# Binding the phenylalanine loop of a bacterial TNase-like protein

A phenylalanine in a loop between two strands is the landmark of this site on a bacterial TNase-like domain-containing protein. The binder is a helical miniprotein of 86 residues. Every structure and binding effect described here is a computational prediction, not a measurement.

Target sequence: MYEYRATVDRIVDGDTVDFIVQLGFNISIKIRTRLAGVDTPERGHPDWGSATTLCRELLVEKALANDRNDMSVIIRTSKTGKYGRWIVHIDGVTDKLAERWPYKK

Starting binder sequence: DRRRARLRALAEEARRAGSPFANLFRSVEEAAEENRRAARFAERLLRRLDTPRGRRELRRLFRPGNEEAFLRWLREIQREVRREEQ

The predicted pose of the binder on its target:
Amino acid sequence: MYEYRATVDRIVDGDTVDFIVQLGFNISIKIRTRLAGVDTPERGHPDWGSATTLCRELLVEKALANDRNDMSVIIRTSKTGKYGRWIVHIDGVTDKLAERWPYKK
Amino acid sequence: DRRRARLRALAEEARRAGSPFANLFRSVEEAAEENRRAARFAERLLRRLDTPRGRRELRRLFRPGNEEAFLRWLREIQREVRREEQ
């Protein structure tokens, strides 16, 4: 499992987030990620907007709770690159989203 | 300046290929202006592209589904830079 420091580039929906991921040497990439263990409502569902907002709020809260001035969070992944998406865990974010919208299989 | 132009051309090639790493080469260009390790990384990356074999390898790594191989390739270049410092 790898840990990366990352900042949010865009919230796609409640379980899909685009991150700017630091690779070291001040080099970064933009990559689309899927939040591990989370399955939020799809577009068109009445709760899509509130799930997306909660994801954003939790990421901001996590970024501010870190004692840094760069709005970064730590993402952890055991899979990288497969099917074009990273599956990531983010302490205090993915666990809280999964309480509301767990991935059931 | 030649390094900058080469990195910009790579960024455009990656973008046209649909690579999720298209912005990497712009990030390398920007970091190399202010960071010695990033500058050495950029030099070694471009050196790998000085041969037809290296260019073919990079184009293969741009294809969807090769993201883990691409990250391994980048980490190898980073390790080379670190070994030079020891």

In the starting design, binder Arg37, Phe41, Gln78, Val81 and Arg82 gather around that phenylalanine, target Phe25. Binder helix 2 follows the target from Asn26 to Lys30, while helix 5 reaches target Tyr2, Tyr4, Leu23 and Trp86. All mutations are in the binder, and each design is built on, and compared with, the best design so far.

## The contacts of helices 2 and 5

For Glu68Tyr with Arg82Ile, predicted binding to the target is higher. On helix 5, Glu68 only grazes target Thr80, whereas Tyr68 rests against target Tyr2 and Lys79. An aromatic ring suits both a neighboring ring and the hydrocarbon stem of a lysine. Ile82 keeps the contact that Arg82 makes with target Phe25, now with a wholly nonpolar side chain, and binder Asn35 gains a hydrogen bond to the Phe25 backbone. Either mutation could be responsible, and both are carried forward.

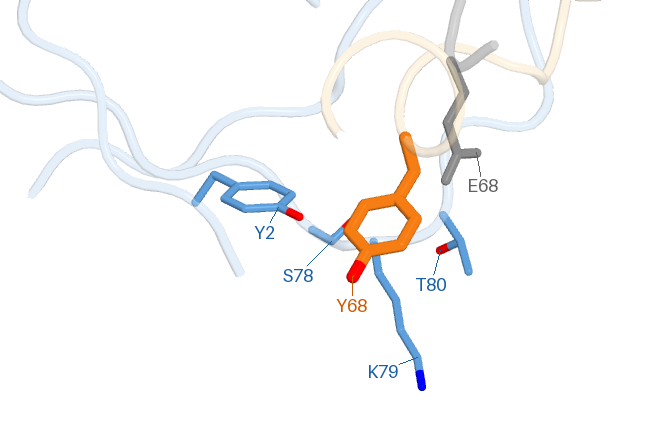
Glu68Tyr beside target Tyr2, Lys79 and Thr80, with the old side chain in gray, the new one in orange and the target's residues in blue. The close-ups each come from a single predicted structure, whose polar contacts are dashed; the text goes by what most predictions agree on, which may be fewer bonds.

The Ser27Glu and Tyr68Glu variant is predicted to bind much less strongly than the best design so far, and it has no reliable bound arrangement. It gives up the ring at 68 and the helix 2 serine that hydrogen-bonds to the backbone of target Ser28. The starting design docks with Glu68, so suspicion falls on the longer, charged side chain at 27. Neither mutation is kept.

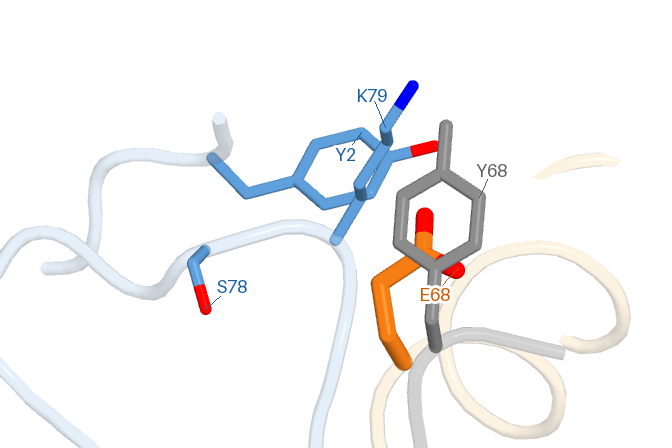
Tyr68Glu near target Tyr2, Ser78 and Lys79, with the variant laid onto the earlier design's pose.

Asn23His with Tyr68Leu has about no net effect on predicted binding. On helix 2, His23 still touches target Ile29 and Lys30, but trades the hydrogen bond to the Lys30 backbone for one to target Ser28. Leu68 keeps target Lys79 and loses Tyr2, and the Asn35 hydrogen bond disappears. The mutations may be individually harmless or may offset each other. The best design so far is unchanged.

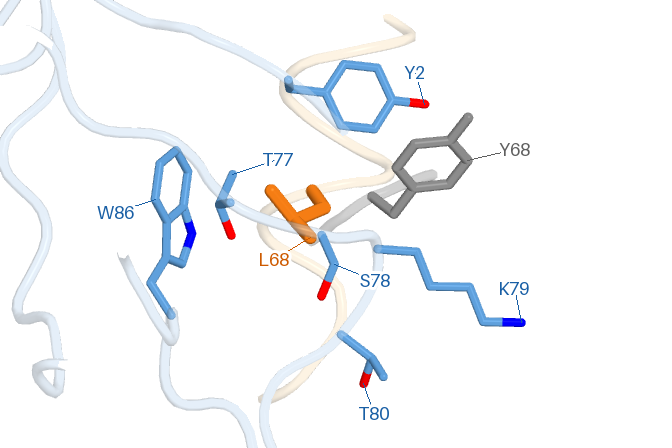
Tyr68Leu among target Tyr2, Lys79, Thr80 and Trp86.

Relative to the best design so far, Asn23Ser with Leu24Met makes a better predicted binder. Ser23 preserves the hydrogen bond to the backbone of target Lys30 with a shorter side chain. Leu24 touches only target Ile29, while the longer, flexible Met24 spans Ile27 and Ile29. Binder Ser27 also gains contact with target Ile27, and binder Glu67 with target Thr80, although the Asn35 bond is lost. A closer fit along the strand is a plausible explanation, and both mutations are adopted.

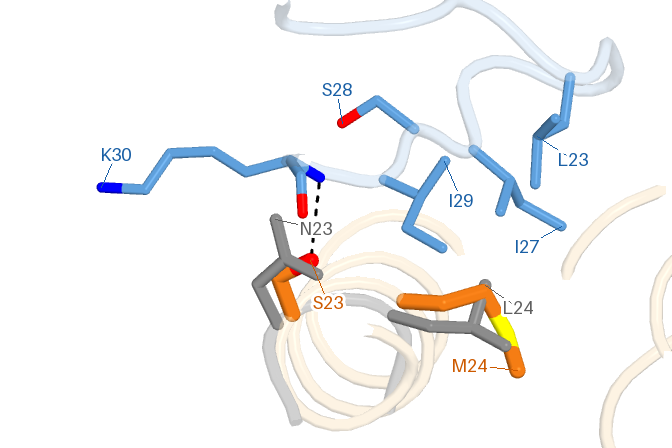
Leu24Met and Asn23Ser along target Ile27, Ser28, Ile29 and Lys30.

## Around the Phe25 loop

Ser23Lys with Ala31Leu leaves the binder far less sticky toward the target in the prediction, with no dependable docking position. Ser23 bonds to the backbone of target Lys30, and Ala31, further along helix 2, sits against target Asn26. Leucine may be too bulky there, or the new lysine may be unwelcome beside the target's own positive charge. The pair is discarded.

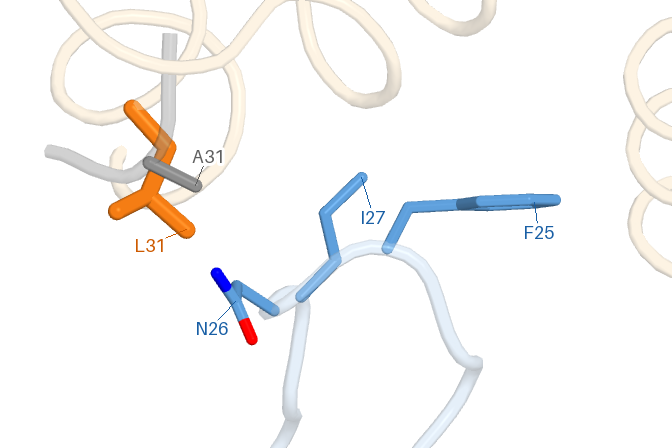
Ala31Leu beside target Phe25, Asn26 and Ile27.

Given Asn35Phe and Arg37Lys, the variant is expected to fall far short of the best design so far in binding, and its placement on the target is uncertain. Asn35, in a binder loop, only brushes target Phe25 and Asn26, while Arg37 on helix 3 lies against Phe25. Lysine retains the charge but lacks the flat guanidinium group that can stack on a ring. Replacing asparagine could also disturb the shape of the binder loop. Neither mutation goes forward.

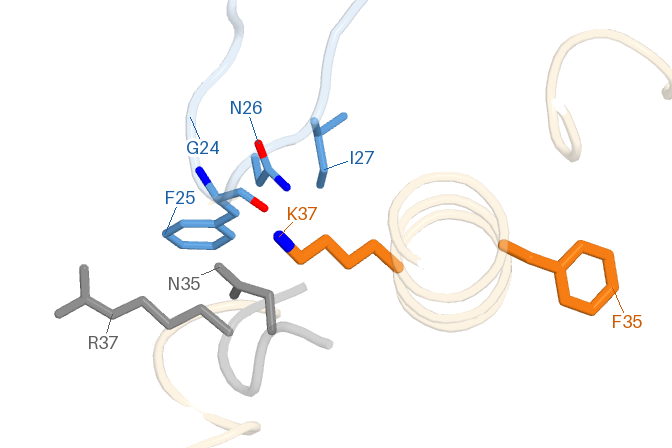
Arg37Lys and Asn35Phe near target Phe25 and Asn26, with the variant laid onto the earlier design's pose.

## The patch around Tyr2 and Trp86

For Glu67Pro with Tyr68Trp, binding is computed to be stronger. Going into this design, Tyr68 lies along target Thr77 through Thr80, hydrogen-bonding to Thr77 and the Lys79 backbone. Trp68 forgoes those bonds but covers the same stretch and also reaches target Tyr2 and Trp86. Pro67 keeps the contact that Glu67 makes with target Thr80, though not the one with Trp86. The broad indole ring probably buries more surface, and proline may steady this end of helix 5. Their contributions cannot be separated, and both are carried forward.

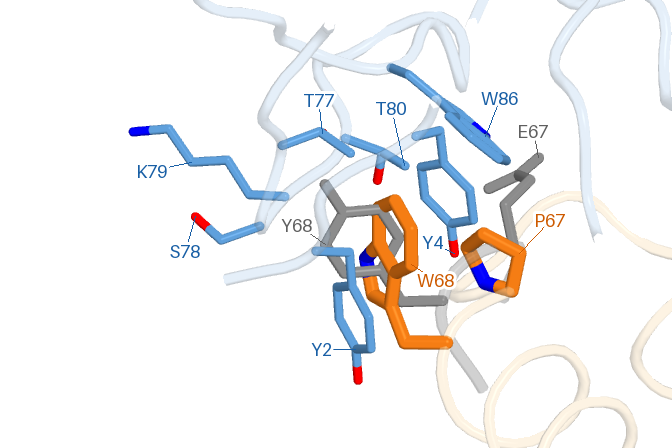
Tyr68Trp and Glu67Pro against target Tyr2, Thr77 through Thr80, and Trp86.

It seems from the prediction that the Arg37Ser and Pro67Glu variant binds far more weakly than the best design so far. Ser37 still touches target Phe25, and Glu67 still touches target Thr80. However, binder Trp68 loses target Thr80 and Trp86, and binder Arg72 loses its hydrogen bond to target Tyr2. Proline may help seat the tryptophan, but serine also offers Phe25 much less surface than arginine does. Both mutations are dropped.

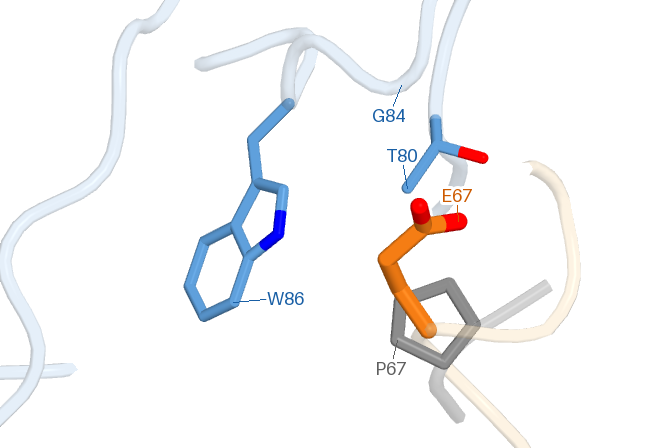
Pro67Glu near target Thr80, Gly84 and Trp86.

Phe21Gln with Arg75Lys is strongly unfavorable for predicted binding. Phe21, on helix 2, leans on target Ile29, and the polar Gln21 hardly reaches it. On helix 5, Arg75 has only a marginal contact with target Tyr4, and Lys75 has no consistent partner. Binder Pro67 picks up target Trp86 and binder Leu71 picks up Tyr4, without rescuing the design. Lost nonpolar cover for Ile29 is the likelier cause, and the pair is set aside.

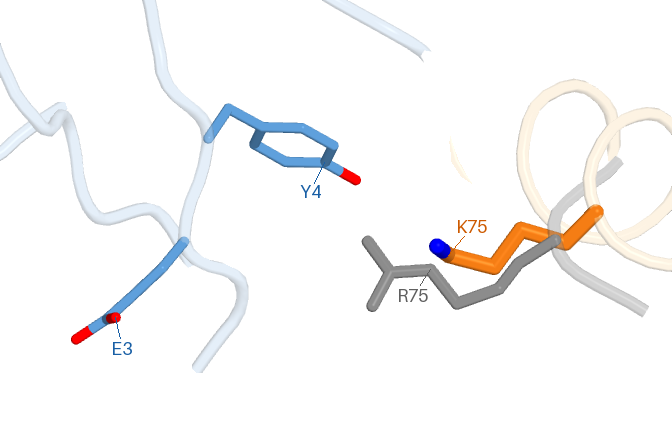
Arg75Lys near target Glu3 and Tyr4.

## The strand from Ile27 to Ile31

Compared with the best design so far, Ser23Arg with Val28Met makes a much poorer predicted binder. Arg23 abandons the backbone of target Lys30, bonding instead to target Ser28 and touching Ile20 and Ile29. Met28, also on helix 2, meets target Ile27 as Val28 does. Binder Met24 gains a backbone-to-backbone hydrogen bond with target Ser28, but binder Ser27 loses its contact and one hydrogen bond with that residue. The larger side chains appear to shift the helix along the strand, and neither is retained.

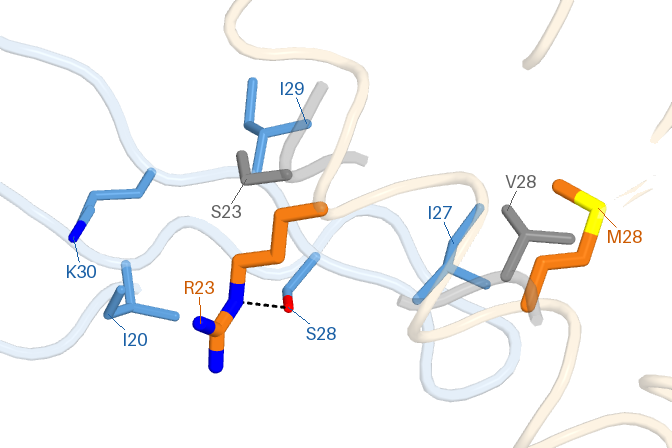
Ser23Arg and Val28Met beside target Ile20 and Ile27 through Lys30.

Phe21Leu with Ser23Ala renders the binder much less sticky in the model. Leu21 is nonpolar, yet it scarcely meets target Ile29, which suggests that the reach or shape of phenylalanine matters. Ala23 stays against target Lys30 but has no hydroxyl for the backbone hydrogen bond. Binder Met24 and Ser27 also lose target Ile27, so the loosening extends along helix 2. This pair is not kept.

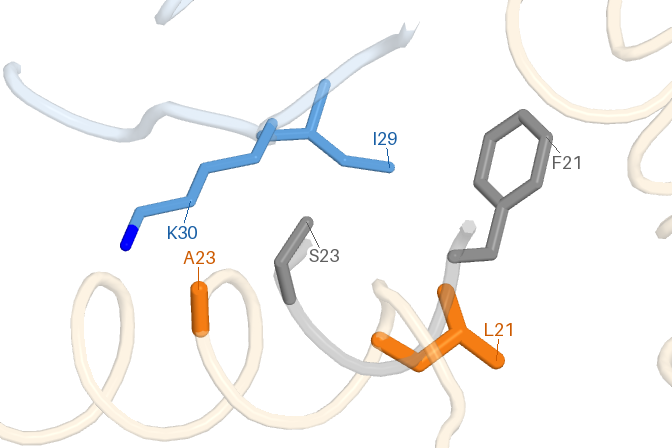
Ser23Ala and Phe21Leu beside target Ile29 and Lys30.

With Ser23Gln and Trp68Gln, expected binding falls well below that of the best design so far. Gln23 keeps a hydrogen bond to the target Lys30 backbone and adds bonds to Ser28 and the Ile29 backbone. Gln68 retains only target Tyr2 from the broad footprint of Trp68. Binder Pro20 also loses target Ile31, and binder Met24 and Ser27 lose target Ile27. The added hydrogen bonds apparently cannot make up for the lost packing, and both mutations are left behind.

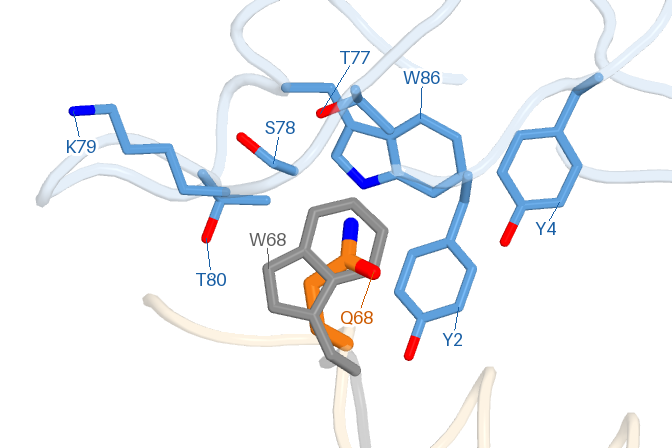
Trp68Gln near target Tyr2, Thr77 through Thr80, and Trp86.

## Phe25 and the neighboring strands

For Ser27Tyr with Phe41Tyr, predicted binding is far lower, and no trustworthy complex emerges. Ser27 fits closely against target Ile27 and Ser28 and hydrogen-bonds to Ser28, probably leaving little room for a ring. Phe41, on helix 3, covers target Phe25 and Ile27, where an added hydroxyl could be buried without a partner. Either could explain the result, and neither is adopted.

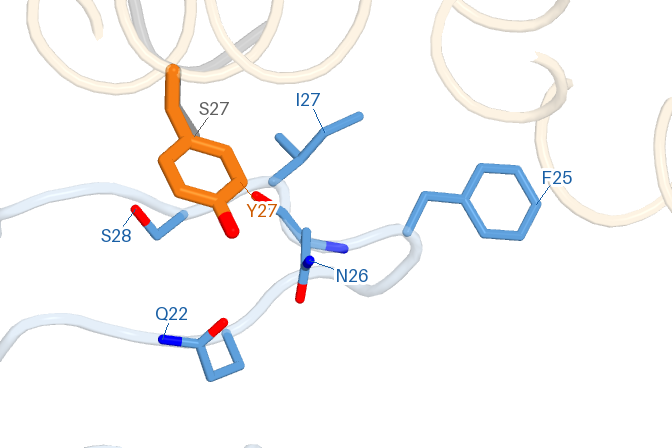
Ser27Tyr near target Phe25 through Ser28, with the variant laid onto the earlier design's pose.

The Phe41Ile and Arg72Glu variant appears, by prediction, to bind less strongly than the best design so far. Ile41 keeps target Phe25 but no longer reaches Ile27. On helix 5, Glu72 preserves a hydrogen bond to target Tyr2 but lacks the packing that Arg72 adds. Binder Met24 moves from target Ile27 to Leu23, and binder Val81 loses Phe25. Thinner cover of these nonpolar residues may account for the decline, and the mutations are dropped.

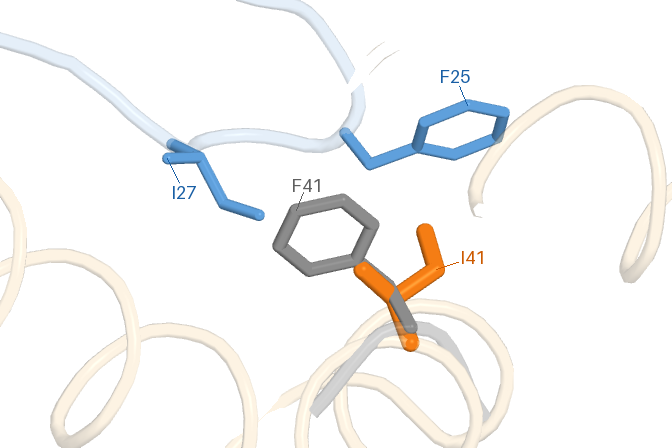
Phe41Ile beside target Phe25 and Ile27.

Ser27Leu with Gln78Tyr is highly unfavorable for computed binding and leaves the docking unresolved. Leucine cannot supply the side-chain hydrogen bonding of Ser27 to target Ser28. On helix 5, Gln78 bonds to the backbone of target Leu23 while lying against Phe25, a geometry that tyrosine is unlikely to reproduce. Two polar anchors are replaced at once, so neither can be singled out. The design is set aside.

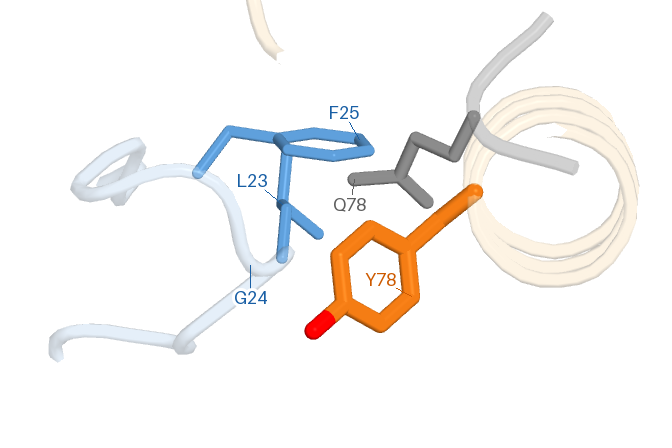
Gln78Tyr near target Leu23, Gly24 and Phe25.

Relative to the best design so far, Phe21Tyr with Ala31Gly gives a far weaker predicted binder. Tyr21 keeps target Ile29, adds Ile31 and hydrogen-bonds to target Trp86, so its contacts do not explain the loss. Gly31 nearly loses the contact that Ala31 makes with target Asn26, and binder Met24 slips off target Ile27. Glycine may destabilize helix 2, although a cost from the tyrosine cannot be excluded. Neither mutation is kept.

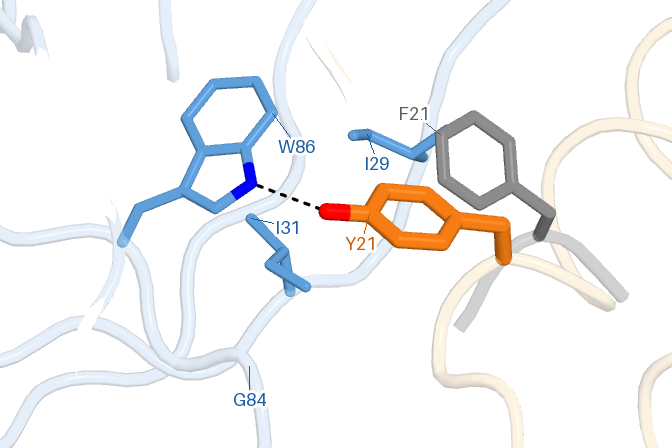
Phe21Tyr among target Ile29, Ile31 and Trp86.

## What the target wants from a binder

The best design overall carries Asn23Ser, Leu24Met, Glu67Pro, Glu68Trp and Arg82Ile. It is predicted to bind far better than the starting design, with a confidently modelled interface.

Final binder sequence: DRRRARLRALAEEARRAGSPFASMFRSVEEAAEENRRAARFAERLLRRLDTPRGRRELRRLFRPGNPWAFLRWLREIQREVIREEQ

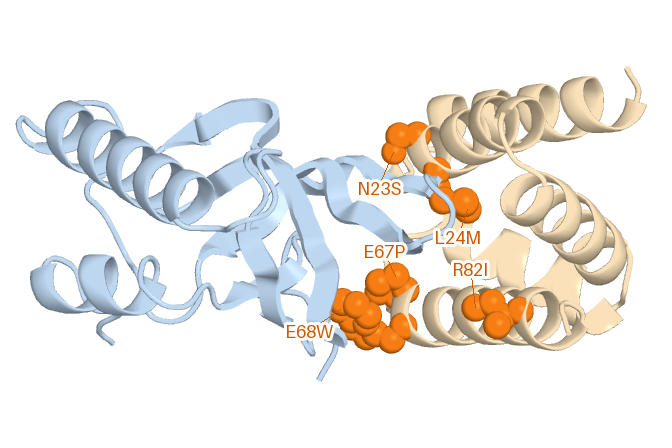
The whole final complex, with the target in pale blue, the binder in pale orange and the side chains that differ from the start as orange spheres.

Because the mutations come in pairs, each preference at a single position is an inference. Around target Phe25, the predictions favor a collar of binder Arg37, Phe41, Val81 and Ile82, with Gln78 bonded to the target Leu23 backbone. Phenylalanine at 41 has the reach to cover target Ile27 as well.

Along the strand, they favor nonpolar side chains facing the target's isoleucines, supplied by binder Pro20, Phe21, Met24 and Val28. Small hydrogen-bonding residues suit positions 23 and 27, where serines meet target Lys30 and Ser28, and alanine suits position 31 beside target Asn26. Across target Tyr2, Thr77 through Thr80, and Trp86, they favor a large aromatic at binder position 68, with Pro67, Leu71 and Arg72 around it.

The predictions argue against enlarging binder Ser27, since every design that does so loses a reliable docking position. They also disfavor designs that put lysine, arginine, glutamine or alanine at 23, return a polar side chain to 68, or replace Phe21, Ala31, Arg37 or Phe41. Extra hydrogen bonds alone are a poor guide on this surface, where the favored designs combine broad nonpolar cover with short polar side chains bonded to the target's backbone.